# Designing a minibinder for a bacterial transcriptional regulator

The target is a bacterial transcriptional regulator.

Target sequence: MALTSDFKKTIRDRAQNDKSFRQALLIEAVSELLADNLDVAKSLLRDYINATIAFEPLAKKIHKNSKSLQRMFSKSGNPTAESLFSVISVLQEAEGIKLTVSVAH

Starting binder sequence: QSSRSREERISEALRRILRAIDPIAEQALKELERADPEDKEEVRRLIFRYIRAFARALVEDLRREEDLSDEEGEELLAEVDEDVYEELAR

Backbone model:
Amino acid sequence: MALTSDFKKTIRDRAQNDKSFRQALLIEAVSELLADNLDVAKSLLRDYINATIAFEPLAKKIHKNSKSLQRMFSKSGNPTAESLFSVISVLQEAEGIKLTVSVAH
Amino acid sequence: QSSRSREERISEALRRILRAIDPIAEQALKELERADPEDKEEVRRLIFRYIRAFARALVEDLRREEDLSDEEGEELLAEVDEDVYEELAR
Repeated sequence: MALTSDFKKTIRDRAQNDKSFRQALLIEAVSELLADNLDVAKSLLRDYINATIAFEPLAKKIHKNSKSLQRMFSKSGNPTAESLFSVISVLQEAEGIKLTVSVAH
Repeated sequence: QSSRSREERISEALRRILRAIDPIAEQALKELERADPEDKEEVRRLIFRYIRAFARALVEDLRREEDLSDEEGEELLAEVDEDVYEELAR
């Protein structure tokens, strides 16, 4: 498929051990959502989630079934806006940050 | 004429960032080489964003260590982006 397990392991290992990198993943994921690049955003979010909170606890926090949430964030999945923003809200809280937006010309 | 120490600090910061990124960039280029032709643009976009996340993290760490301004940090990130994007675009 698109990326090998060796590459994904490199990303996950770094995210587990580097707070600046985890925060950067969230920033890049939200940036990609704003650019209408859902596939890239989902990949970044999956790696963040798998390195930190994991899908099962995340699903419990947002009152969703874990397997359904995993399918939504799979390559073929199409999460609802509600699910996507609920996930982002929990991830921001867990990371202890508040993402904001500014206008670029 | 700008101060030699300021320009030297920024240049050294860039070299440190690029050296730290080299291993992941090499691994990412292999991913791109191995990708099926119909997947290459998706793979290029994905690995660029992962490498950019690495670069952003390194710039953030360096800003704290070296007391760089927000502008200097963004300049470093932009320089890394250009180098990585050109490498991945070939």

Every structure and outcome described here comes from computational prediction, not measurement.

## L46Y/R49Y/A53G

Predicted affinity is much lower than for the starting design, which remains the current lead. Originally, the binder's Leu46 rests on target Leu3 and Val40, Arg49 pairs with target Glu28 and Glu32, and Ala53 sits against target Phe21, Ala24 and Leu25. The mutant cannot be placed reliably on the target, so its contacts offer no explanation.

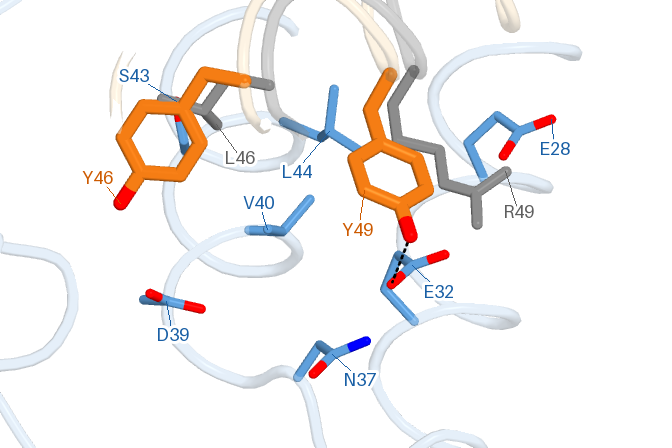
R49Y and L46Y near target Glu28, Glu32 and Val40, with old side chains gray, new ones orange and target residues blue. Here and below, any dashes link polar atoms that lie close in one sampled model; the text follows the consensus of the predictions, so the two can differ.

## R49F/F54I/A57I

This mutant is predicted to be tolerated, ranking about level, and the lead is unchanged. On the binder's second helix, Phe49 gives up arginine's salt bridges but still covers target Val40 and Leu44. Ile57 keeps alanine's contacts, while Ile54 holds target Phe21 but releases Ile11 and Arg14. The binder may compensate from its first helix, where Ile24 picks up those residues and Asp22 pairs with target Arg14.

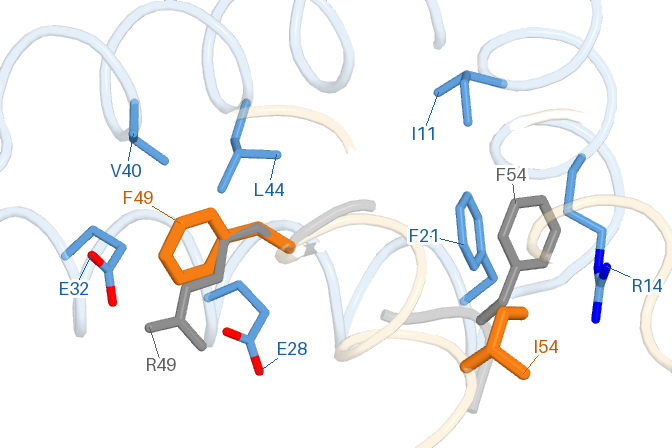
R49F and F54I with target Ile11, Arg14, Phe21, Glu32 and Leu44.

## Q27L/A28L/L46I

The calculation strongly disfavors this mutant. The binder's Gln27 lies against target Phe7 and hydrogen-bonds to Thr10; leucine cannot make that bond and finds no stable partner. Binder Leu28 touches Phe7 as alanine does, but Ile46 loses target Leu3. A weaker hold on the target's N-terminal region may be the cost.

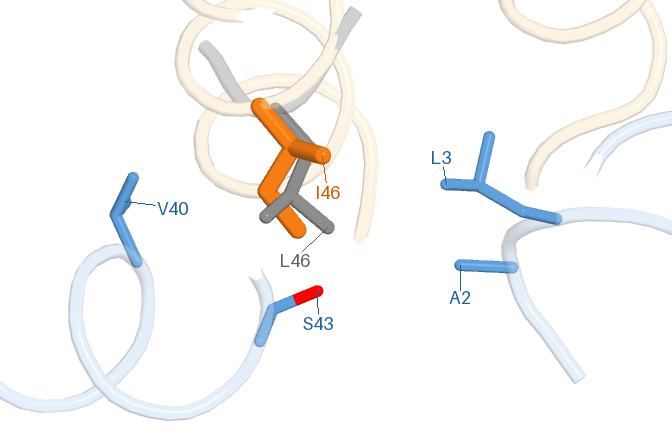
L46I beside target Leu3 and Val40.

## E31D/R49Q/R64H

This combination ranks lower than the current lead. The binder's shorter Asp31 keeps its hydrogen bonds to target Thr4 but no longer reaches Phe7. Binder Gln49 trades salt bridges for a hydrogen bond to target Glu32 and loses Leu44, plausibly forfeiting both charge pairing and nonpolar contact. Position 64 contributes little contact with either side chain.

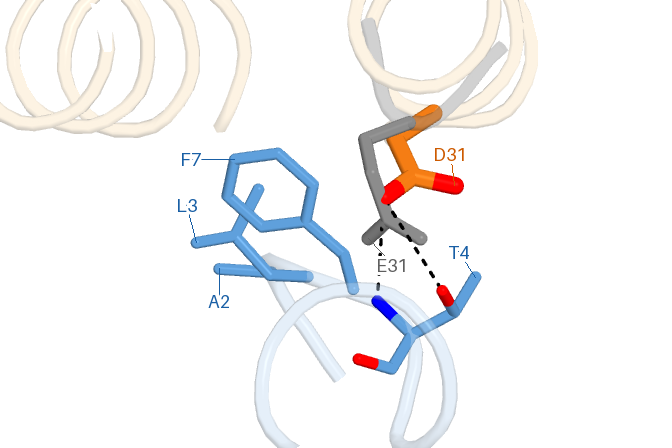
E31D near target Leu3, Thr4 and Phe7.

## E31D/L46F/I47Y

The mutant comes out ahead in the prediction and becomes the current lead. The binder's Phe46 extends leucine's footprint to target Asp39 and Ser43. Binder Tyr47 keeps target Phe7, adds Leu3 and hydrogen-bonds to the Thr4 backbone, while Arg45 gains a salt bridge with target Asp39. Since binder Asp31 gives up contacts and also appears in the preceding mutant, the broad aromatic rings are the likelier source of the gain, though neither is tested alone.

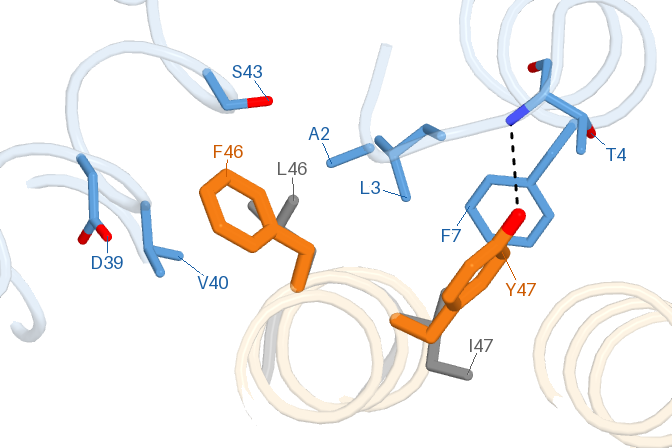
L46F and I47Y with target Leu3, Thr4, Phe7, Asp39 and Ser43.

## D31E/F46Y/A53M

These substitutions are predicted to be severely damaging, and no trustworthy binding arrangement emerges. Glu31 merely restores the binder's original residue, so suspicion falls on the added hydroxyl at 46 or the long methionine at 53. The latter might crowd target Phe21, Ala24 and Leu25.

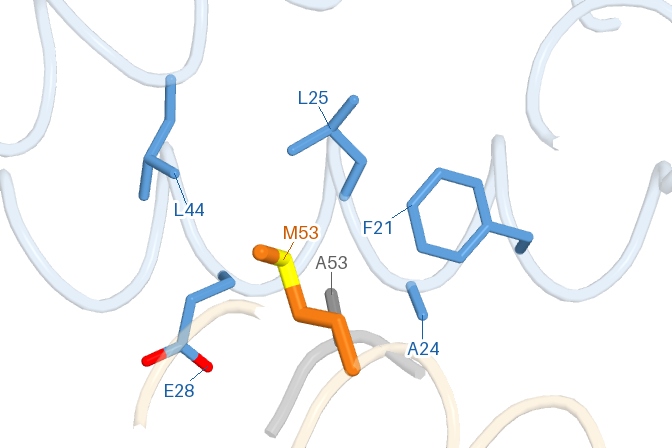
A53M facing target Phe21, Ala24 and Leu25.

## I24F/A57Q/D61R

This mutant falls far behind in the prediction. The binder's Phe24 adds contact with target Thr10, and Gln57 hydrogen-bonds to target Arg14, Asp18 and Ser20. Binder Arg61 removes a like-charge pairing with Asp18 but loses the bond to Ser20. The contacts do not readily explain the drop; extra hydrogen bonds need not improve a design.

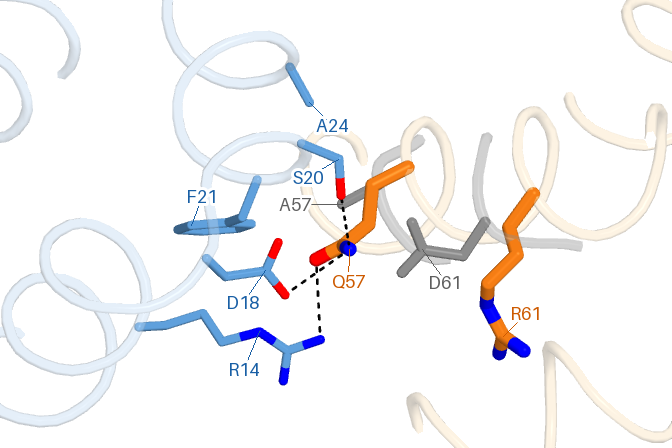
A57Q and D61R near target Arg14, Asp18 and Ser20.

## R45K/F54S/E60K

Predicted affinity is lower. The binder's Lys45 preserves the salt bridge with target Asp39, and Lys60 finds target Gln23. Binder Ser54 hydrogen-bonds to target Arg14 but loses the ring's packing against Ile11 and Arg14. A small polar group probably covers this largely nonpolar patch poorly.

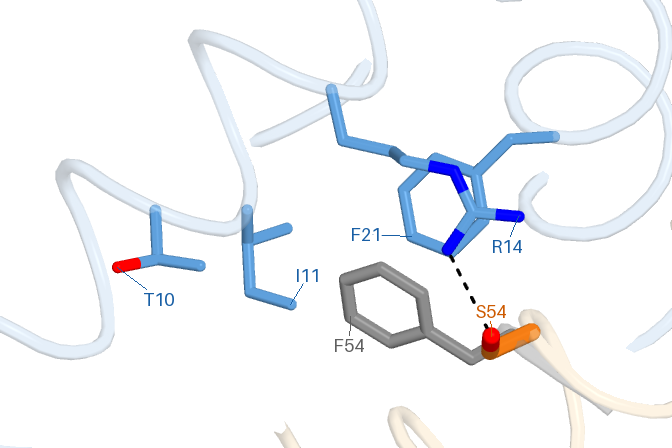
F54S with target Ile11, Arg14 and Phe21.

## Q27V/F46K/Y47V

The mutant ranks far lower than the current lead. The binder's Val27 still touches target Phe7, but Lys46 loses target Asp39 and Val40, and Val47 only grazes target Leu3. Binder Arg45 also loses its salt bridge. Replacing both rings probably leaves too much hydrophobic surface uncovered.

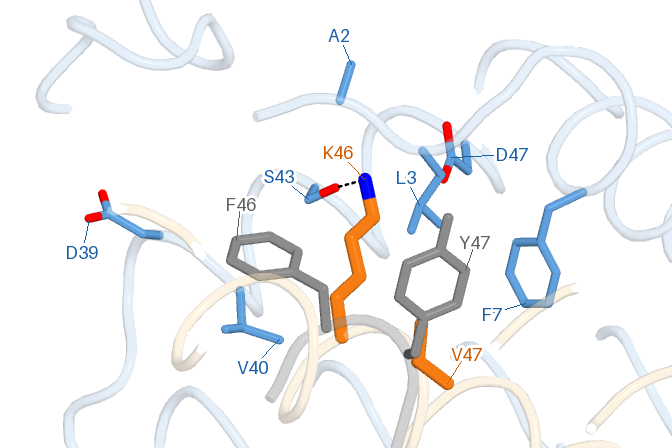
F46K and Y47V near target Leu3, Phe7, Asp39 and Val40.

## F46H/Y47L/R49P

Predicted affinity is essentially unchanged, and the lead stays. The binder's His46 touches only target Val40, but Leu47 maintains packing on target Leu3 and Phe7, so a ring seems dispensable at 47. Binder Pro49 exchanges the salt bridge with target Glu32 for contact with Leu44, perhaps offsetting losses at 46.

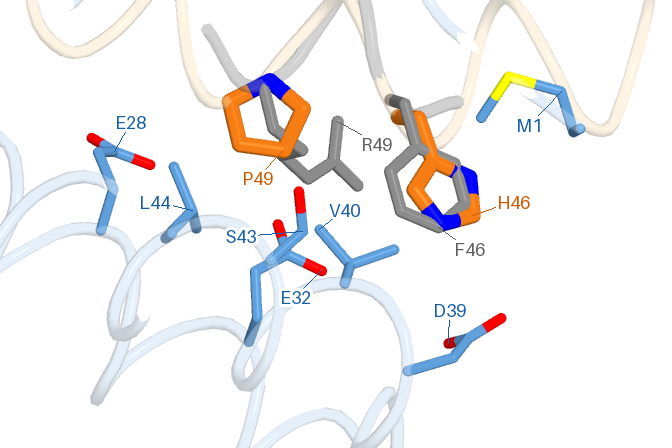
F46H and R49P with target Glu32, Val40 and Leu44.

## R49N/A53F/F54M

This set is heavily disfavored by the calculation, which finds no convincing complex. The binder loses its charge at 49 and its ring at 54, while position 53 gains considerable bulk against target Phe21, Ala24 and Leu25. Glycine, methionine and phenylalanine at 53 all accompany uncertain complexes, suggesting an alanine-sized space, although other substitutions are always present.

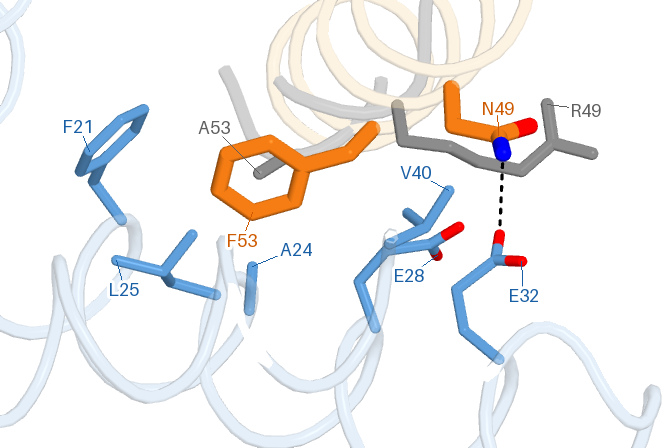
A53F and R49N near target Phe21, Ala24, Leu25 and Glu32.

## Y47S/Y50M/A57N

Predicted affinity drops sharply, and the binder's position becomes uncertain. In the current lead, binder Tyr50 lies among target Phe7, Ile11, Leu25 and Leu44 and hydrogen-bonds to Ser43 and Asp47. Methionine cannot replace those bonds. Binder Ser47 also removes a large contact surface and Asn57 adds polarity beside target Phe21, so the cause is unresolved.

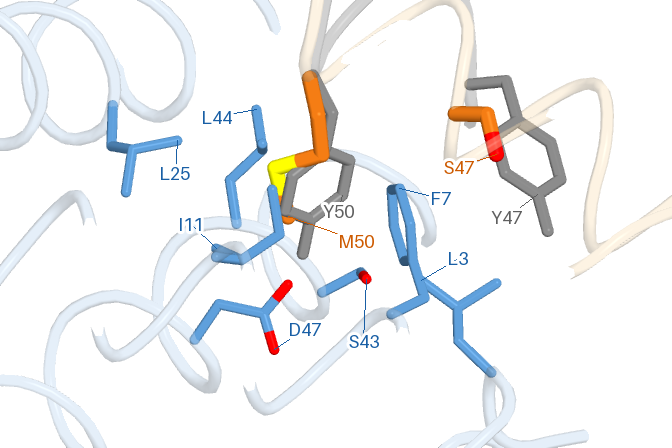
Y50M and Y47S with target Leu3, Phe7, Ser43 and Asp47.

## Y50M/R56V/D61H

Here the prediction puts the mutant far behind. The binder shifts, with Met50 settling on target Ile11, Phe21 and Leu25, away from Ser43 and Asp47. Binder Val56 loses the salt bridge with target Glu28, and His61 bonds to target Asp18 instead of Ser20. Losing polar anchors may let the helix slide.

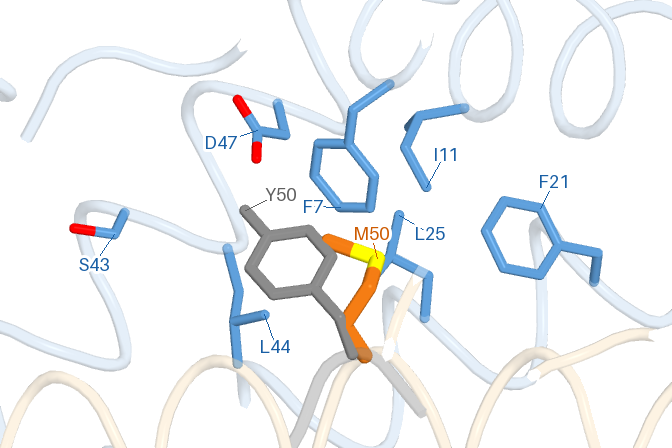
Y50M among target Ile11, Phe21, Leu25, Ser43 and Asp47.

## V43I/Y47Q/D61Y

The calculation ranks this mutant much lower. The binder's Ile43 gains contact with target Ala2, but Gln47 merely brushes target Leu3 and Phe7, and Tyr61 loses the bond to target Ser20. As with valine, position 47 seems to cover its hydrophobic partners inadequately.

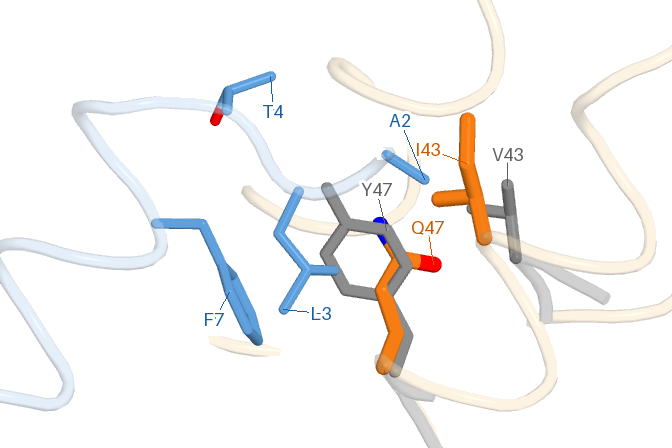
Y47Q and V43I near target Ala2, Leu3 and Phe7.

## Y50I/R52K/D61H

This combination is predicted to be highly damaging and yields no dependable model of the complex. Binder Lys52 retains the positive charge that faces target Glu28, whereas Ile50, like methionine, cannot hydrogen-bond through its side chain to target Ser43 or Asp47. That loss is a plausible cause, though binder Asp61 is also replaced.

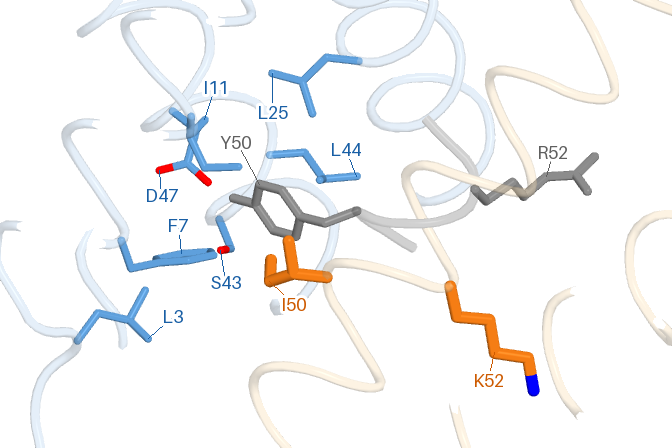
Y50I and R52K, shown with target Phe7, Ser43 and Asp47.

## I24V/R49P/Y50K

These substitutions are predicted to be advantageous, and the mutant becomes the current lead. The binder's Lys50 sheds much of tyrosine's packing but still touches target Phe7, bonds to Ser43 and forms a salt bridge with Asp47. Polar pairing may therefore matter more here than an aromatic ring. Binder Val24 adds target Thr10, and Pro49 trades target Glu32 for Leu44, so lysine cannot take sole credit.

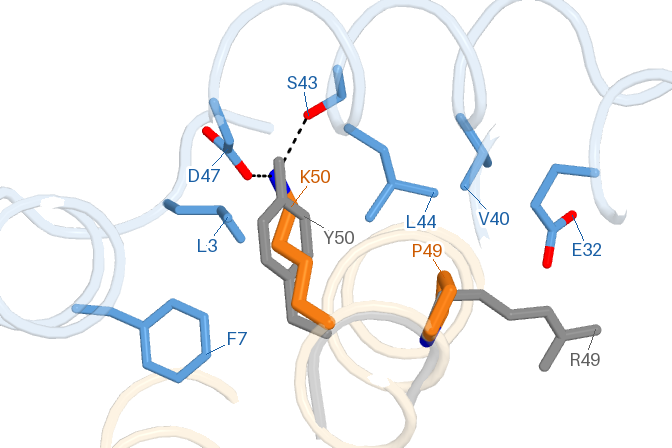
Y50K and R49P with target Phe7, Val40, Ser43, Leu44 and Asp47.

## What the predictions favor

The best design carries I24V/E31D/L46F/I47Y/R49P/Y50K. It ranks far higher than the start, with a confidently predicted interface.

Final sequence: QSSRSREERISEALRRILRAIDPVAEQALKDLERADPEDKEEVRRFYFPKIRAFARALVEDLRREEDLSDEEGEELLAEVDEDVYEELAR

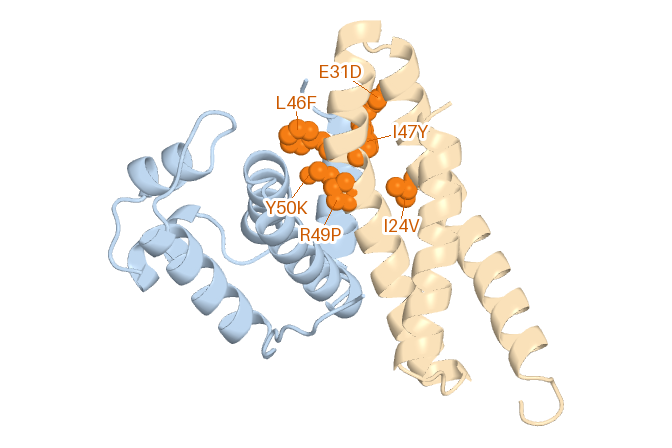
The final complex, with the target pale blue, the binder pale orange and side chains that differ from the start as orange spheres.

The binder's second helix carries most of the interface. The predictions favor phenylalanine at 46 over target Val40 and a substantial hydrophobic side chain at 47 against target Phe7. Around target Phe21, they favor alanine at 53 and nonpolar residues at 54 and 57. Position 49 accepts proline, phenylalanine or arginine.

The favored polar anchors are lysine or tyrosine at 50 for target Ser43 and Asp47, and positive charges at 45, 52 and 56 facing target Asp39, Glu28 and Glu32. Binder Gln27 and Asp61 add hydrogen bonds to target Thr10 and Ser20.

The predictions argue against resizing Ala53, placing tyrosine at 46, using valine, serine or glutamine at 47, making 50 purely nonpolar, or replacing Asp61. Because substitutions always come in groups, each preference remains an inference.